The target is a CARDB domain-containing protein from Thermaceae.

Target sequence: MRILHVCTGVMLMATSGLALQSPYHLKVLSWSCQLSPRDAWVRGTVRNIGDRPLQDVRASARVLGRGLRVATNSAPIRARILRPGETASFSVRVPTYFDSKRRCELGFRNPALIQIASLIPDPR

Starting nanobody, numbered sequentially rather than by an antibody scheme: EVQLVESGGGLVQPGRSLTLSCAASGFTIIGYFMGWYRQAPGKQRELVAAIAGSSTVYADSVKGRFTISRDNAKNSIYLQMNSLRPEDTALYYCAALHVLSPEQYWGQGTQVTVSS

Predicted structure:
Amino acid sequence: MRILHVCTGVMLMATSGLALQSPYHLKVLSWSCQLSPRDAWVRGTVRNIGDRPLQDVRASARVLGRGLRVATNSAPIRARILRPGETASFSVRVPTYFDSKRRCELGFRNPALIQIASLIPDPR
Amino acid sequence: EVQLVESGGGLVQPGRSLTLSCAASGFTIIGYFMGWYRQAPGKQRELVAAIAGSSTVYADSVKGRFTISRDNAKNSIYLQMNSLRPEDTALYYCAALHVLSPEQYWGQGTQVTVSS
């Protein structure tokens, strides 16, 4: 059981807090990464699977290229407040300075840019 | 070996300006969200400004007055603080937040005091 969170969003909980509640607060239902010469677009939908409203959530994205090239960006999800059980879409444009793009990675952050533990499947 | 060292804090009068600097060593700031946070006594630490990828984020209370910038060659970030107000009084921290992992680095903070 991992209590501390998969913070890159690639990845896995207190009072009666055995595994009765997931340590994750967010679950991505689906997402994709569309690569182009000047940028990548990371889009999808995310659900609040926790028990508290989340305000001003941001989706963050990383695009990896050859030779340790990396580009990142973030954007608010399309909900100011995401209540338990609710779903919102997100779209993050990642401008790049390289055209040898290989993969995209996704994560979520609170308004202070601290990671929110999230279940993130492979992209479609 | 990893360090973030803030400098440039001090005592200034309301309406004046300060520039904070944060020099990183032991890692490159590329690949991190870089930001300035502040904490006044008895209050929670709050984000002031960050470079979050190609986006810049500012707290509403500082928009139009503060400007964050980055110099990759010096592996440093800066906070230009203009039109300072007494409510800007706080300990200002530099932070590096890894985009993919829970890894984060924090400086020791530099005090900014705005008073007559």

All structures and binding effects described here are computed, not measured.

## Design 1

Q: What does mutating the binder's proline 102 to glycine do?

A: It is predicted to weaken binding greatly. Pro102, in CDR3, only grazes target Gln115, yet the variant has no reliable bound arrangement. Proline's rigidity may help shape the loop.

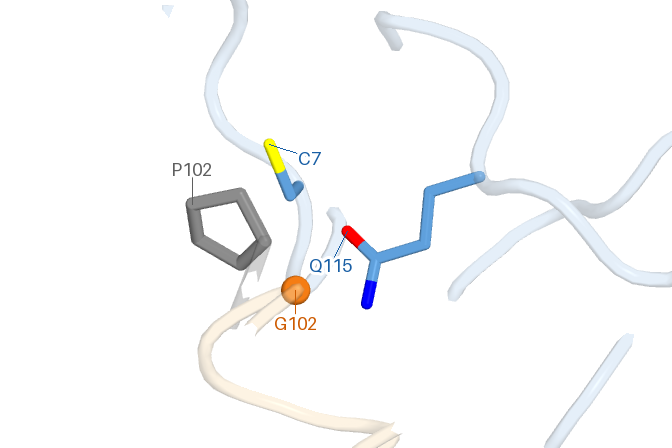
Proline 102 to glycine, overlaid on the earlier pose, with the old residue gray, the new one orange and target Cys7 and Gln115 blue. Throughout, dashed lines are the polar contacts of just the one model drawn; the discussion ignores those that don't recur across predictions.

## Design 2

Q: How does leucine 100 to lysine, also in CDR3, fare?

A: It comes out far behind in the prediction. Leu100 rests against target Arg62 and Glu105, while the variant cannot be placed with confidence. Lysine could pair with the glutamate, but may be repelled by the arginine.

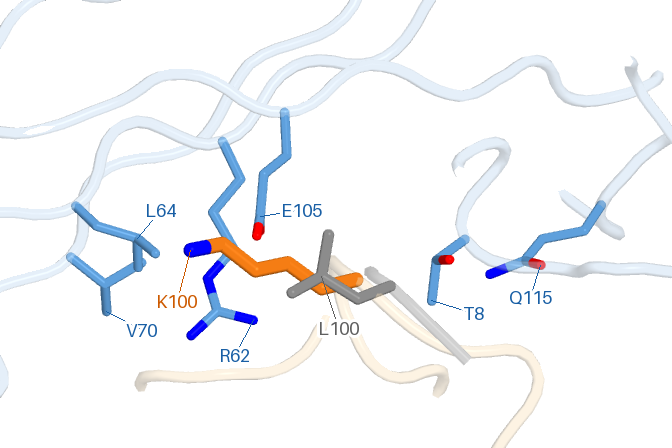
Leucine 100 to lysine, overlaid on the earlier pose near target Arg62 and Glu105.

## Design 3

Q: What about serine 55 to glycine in CDR2, with serine 101 to threonine in CDR3?

A: This is a much poorer predicted binder. In the incumbent, Ser55 hydrogen-bonds to target Asn73 and Ser74, and the Ser101 backbone to target Gln115. No dependable pose emerges, and either mutation could be responsible.

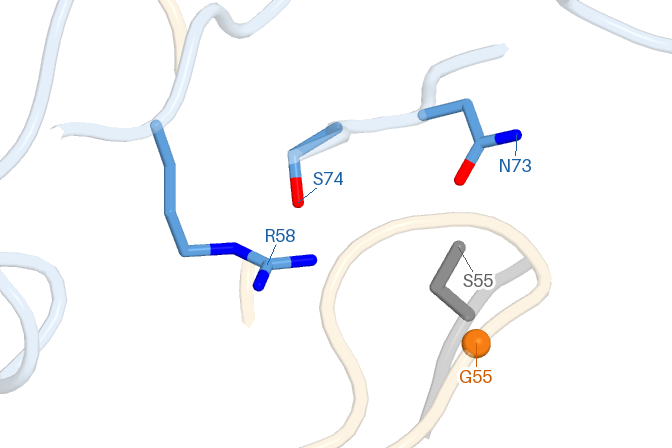
Serine 55 to glycine beside target Arg58, Asn73 and Ser74.

## Design 4

Q: What follows from alanine 52 to asparagine in CDR2?

A: It is predicted to strengthen binding, and this design becomes the incumbent. Ala52 hardly reaches the target. Asn52 lies against target Asn73 and hydrogen-bonds to Thr72 and to both the side chain and backbone of Ser74, so its amide appears to suit this polar strand. Nearby, binder Ile30 gains a backbone bond to target Thr72 and binder Phe33 meets target Arg58, while binder Ser54 leaves target Pro95.

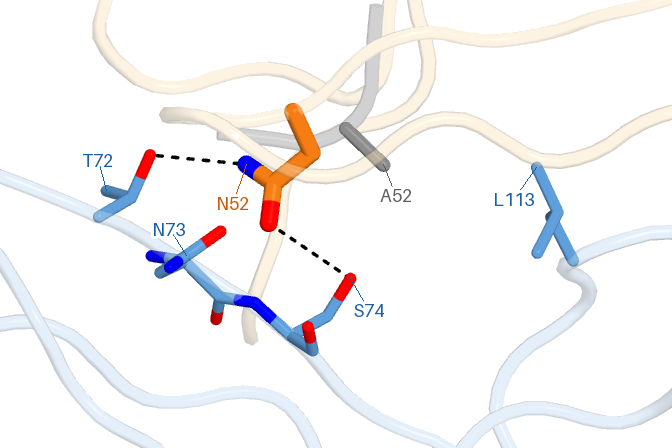
Alanine 52 to asparagine beside target Thr72, Asn73 and Ser74.

## Design 5

Q: How do phenylalanine 33 to tyrosine in CDR1 and leucine 97 to tyrosine in CDR3 fare together?

A: They are predicted to weaken binding sharply. Phe33 nestles among target Arg58, Ser60, Ser74, Arg109 and Leu113, and binder Leu97 also touches Leu113. The variant's placement is uncertain; either tyrosine might crowd this shared patch.

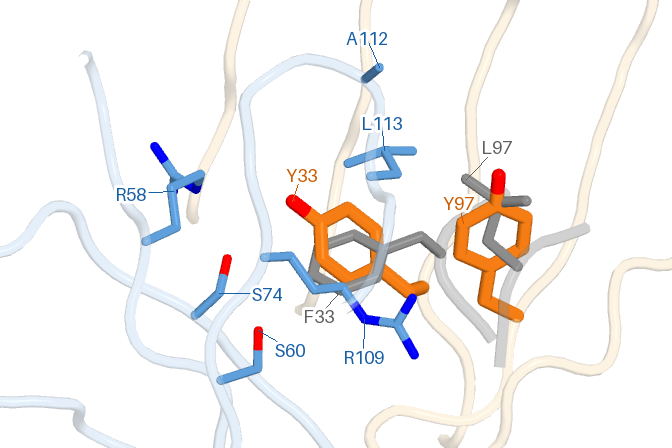
Phenylalanine 33 to tyrosine and leucine 97 to tyrosine near target Arg109 and Leu113.

## Design 6

Q: What does phenylalanine 33 to leucine do by itself?

A: It gives a far poorer predicted binder, without a trustworthy pose. Leucine is still hydrophobic, but probably cannot match the flat ring's reach across the target's serines and arginines.

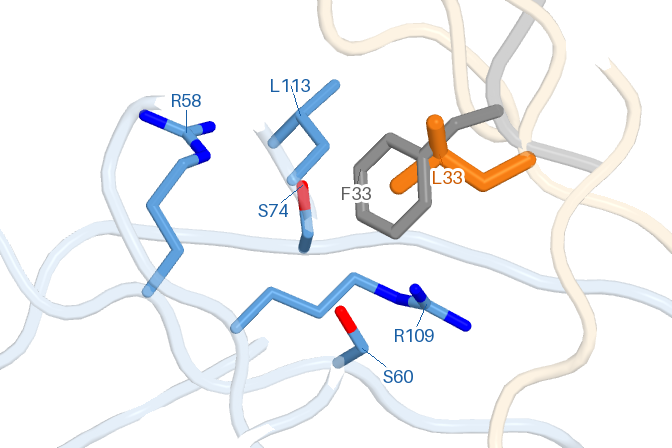
Phenylalanine 33 to leucine among target Arg58, Ser60, Ser74, Arg109 and Leu113.

## Design 7

Q: What comes of isoleucine 30 to phenylalanine in CDR1, plus valine 99 to tyrosine in CDR3?

A: The pair falls far behind in the prediction. Ile30 contacts target Val70 and Val99 contacts target Thr72, and both hydrogen-bond to the target through their backbones. The variant has no convincing placement, perhaps because one or both rings obstruct that close approach.

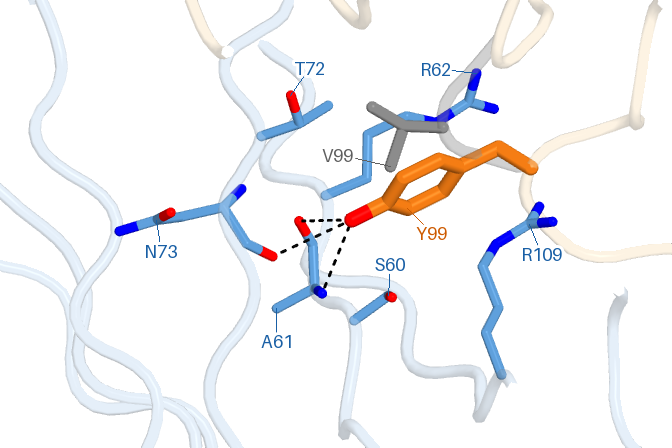
Valine 99 to tyrosine near target Ser60, Thr72 and Arg109.

## Design 8

Q: How does serine 54 to aspartate in CDR2 compare?

A: It comes out ahead in the prediction and is carried forward. Both residues hydrogen-bond to target Asn73 through side chain and backbone, so the contacts do not explain the gain. Attraction to nearby target Arg93 is one possibility.

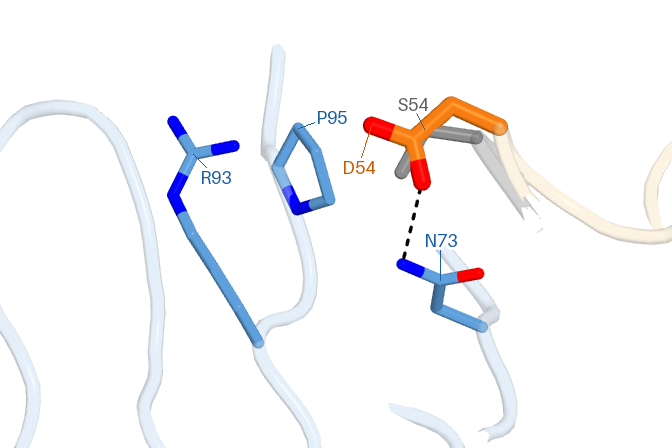
Serine 54 to aspartate near target Asn73, Arg93 and Pro95.

## Design 9

Q: What is the effect of leucine 100 to phenylalanine?

A: Predicted binding weakens greatly. Phe100 retains the contacts with target Glu105, Leu106 and Gln115 but loses leucine's packing against Arg62, suggesting that shape matters here. New contacts from binder Leu47 to target Ala112 and binder His98 to target Arg62 do not compensate.

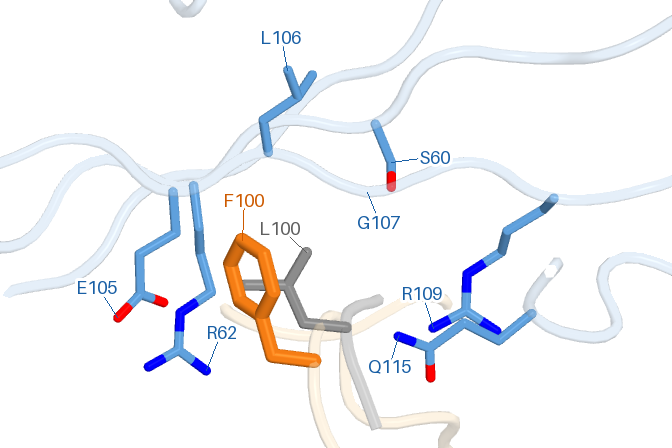
Leucine 100 to phenylalanine near target Arg62, Glu105, Leu106 and Gln115.

## Design 10

Q: Where does valine 57 to tyrosine in CDR2 rank?

A: It comes out far behind in the prediction. Val57 leans on target Arg58, whereas the variant has no well-defined pose. The ring may be too large for this spot.

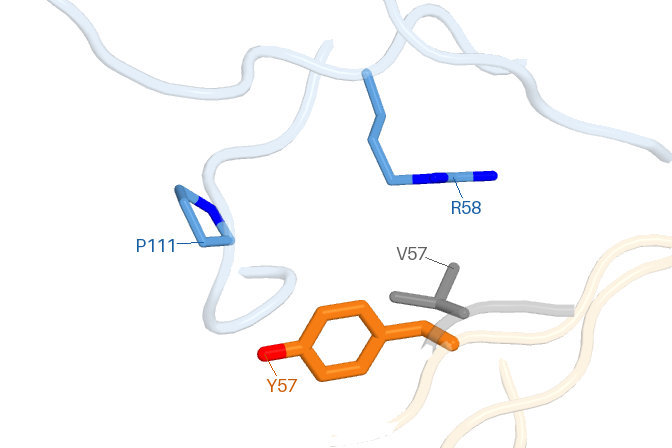
Valine 57 to tyrosine near target Arg58 and Pro111.

## Design 11

Q: What does phenylalanine 33 to leucine do now that the binder carries Asp54?

A: It is again predicted to weaken binding greatly. This time a pose is available: Leu33 keeps target Leu113 but loses Arg58, Ser60, Ser74 and Arg109, supporting the idea that the ring's breadth matters. Binder Ile30 and Asn52 gain contacts, but binder Val99 loses its backbone bond to target Ser60.

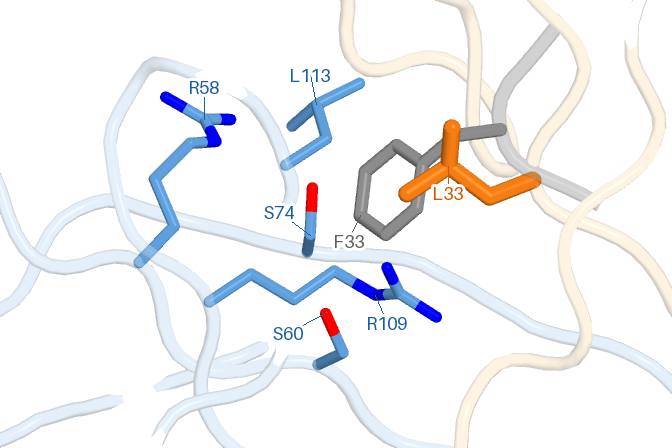
Phenylalanine 33 to leucine with target Arg58, Ser60, Ser74, Arg109 and Leu113.

## Design 12

Q: What about valine 57 to alanine?

A: This is a much poorer predicted binder. Ala57 scarcely reaches target Arg58, against which valine sits. Together with the tyrosine result, this suggests a need for intermediate size.

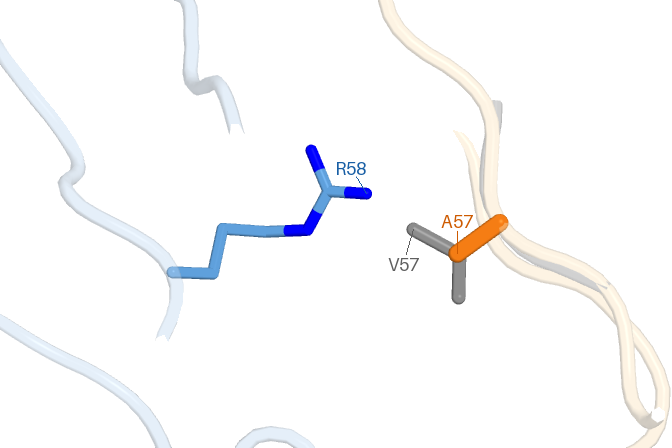
Valine 57 to alanine beside target Arg58.

## Design 13

Q: How does glycine 53 to tyrosine in CDR2 fare alongside serine 101 to glutamine?

A: The combination is predicted to weaken binding severely. In the incumbent, Gly53 skims target Thr72 and Asn73, and the Ser101 backbone bonds to target Arg109. The variant cannot be reliably positioned. Tyrosine may crowd CDR2, but the two effects are not separated.

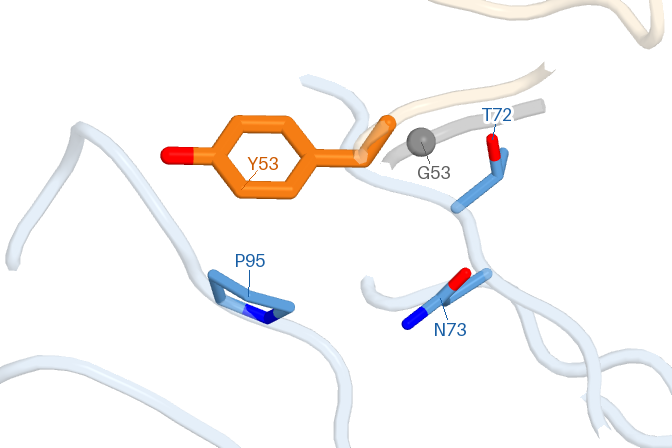
Glycine 53 to tyrosine near target Thr72, Asn73 and Pro95.

## Design 14

Q: What happens with proline 102 to glutamate?

A: It lands far behind in the prediction, with no credible pose. Pro102 only brushes target Gln115, so contacts explain little. As with glycine, losing proline's backbone constraint may unsettle CDR3.

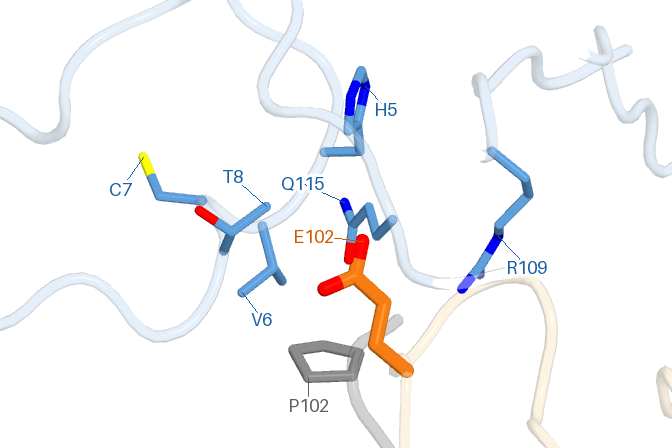
Proline 102 to glutamate, overlaid on the earlier pose near target Cys7, Arg109 and Gln115.

## Design 15

Q: What comes of glycine 31 to aspartate in CDR1, with serine 101 to threonine?

A: This is a better predicted binder, and both mutations join the incumbent. Gly31 hardly meets target Thr72, whereas Asp31 forms a salt bridge with target Arg62. Thr101 loses serine's backbone bond to target Arg109 and only grazes that residue and Gln115. The charge pair is a plausible source of the gain, but neither mutation is tested alone.

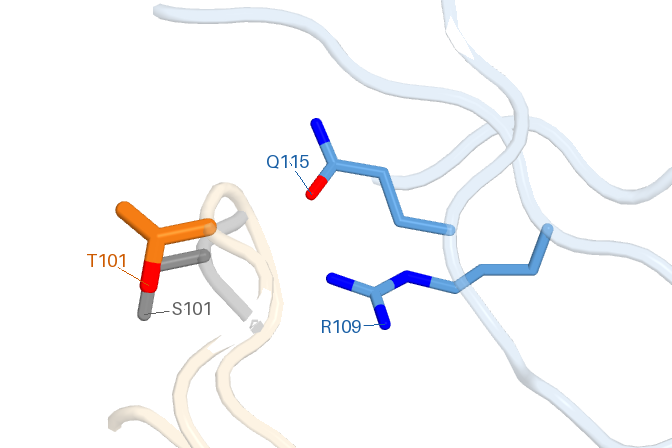
Serine 101 to threonine near target Arg109 and Gln115.

## Design 16

Q: How does valine 99 to aspartate compare?

A: It is predicted to weaken binding greatly. Asp99 keeps the backbone bonds to target Ser60 and Arg109 but loses valine's packing against Arg62 and Thr72. Binder Ile30 also loses its bond to target Thr72, and binder Phe33 its contact with target Arg58. Burying a charge here is probably costly, even near an arginine.

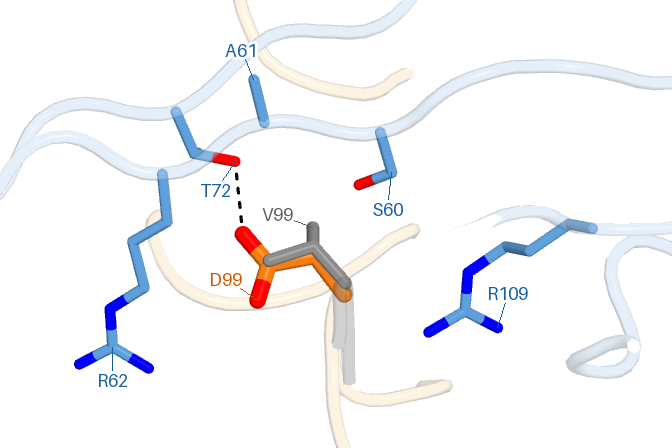
Valine 99 to aspartate among target Ser60, Arg62, Thr72 and Arg109.

## Design 17

Q: What does asparagine 52 to glutamine do?

A: It comes out behind in the prediction. Gln52 still bonds to target Ser74, trading the Thr72 hydrogen bond for bonds to Ser60 and the Asn73 backbone. However, binder Asp54 loses its side-chain bond to target Asn73, binder Val99 its bond to target Ser60, and binder Leu100 its contact with target Leu106. The longer amide seems to disturb the surrounding fit.

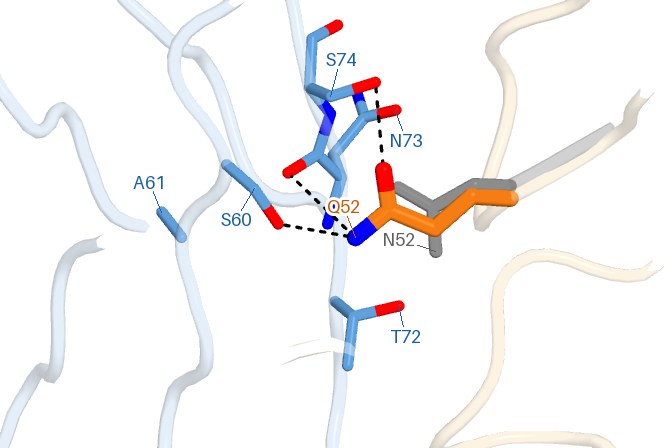
Asparagine 52 to glutamine near target Ser60, Thr72, Asn73 and Ser74.

## What the target wants

Design 15 is the best overall and a far better predicted binder than the start. It carries glycine 31 to aspartate, alanine 52 to asparagine, serine 54 to aspartate and serine 101 to threonine.

Final sequence: EVQLVESGGGLVQPGRSLTLSCAASGFTIIDYFMGWYRQAPGKQRELVAAINGDSTVYADSVKGRFTISRDNAKNSIYLQMNSLRPEDTALYYCAALHVLTPEQYWGQGTQVTVSS

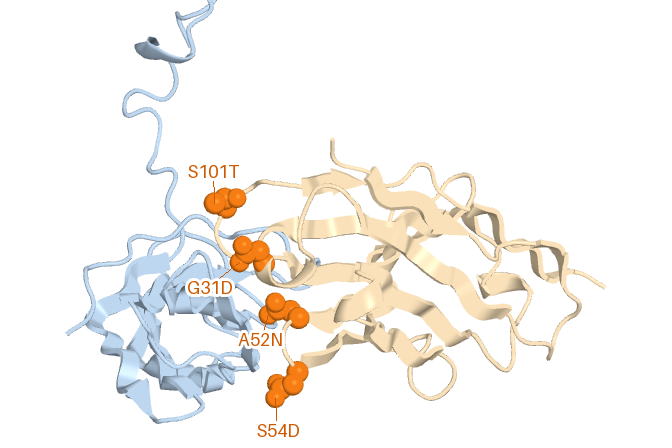
The final complex, with the target pale blue, the binder pale orange and the mutated side chains as orange spheres.

The predictions favor a polar CDR2, with Asn52, Asp54 and Ser55 hydrogen-bonding along the target strand from Thr72 to Ser74. They also favor closely fitted hydrophobic side chains: Phe33 spanning the patch around target Arg58, Arg109 and Leu113, Val57 against target Arg58, Val99 against target Arg62 and Thr72, and Leu100 against target Arg62, Glu105 and Leu106. Binder Asp31 complements target Arg62, though its predicted benefit is seen only alongside Thr101. The backbone of binder residues 98 to 100 bonds to target Ser60, Arg109 and Gln115, perhaps steadied by binder Pro102.

In the binder, the predictions disfavor replacing Pro102, shrinking Phe33 or Val57, lengthening Asn52, and placing aspartate at 99 or lysine at 100. They also disfavor every design here that adds an aromatic ring, although only those at 57 and 100 are tested singly.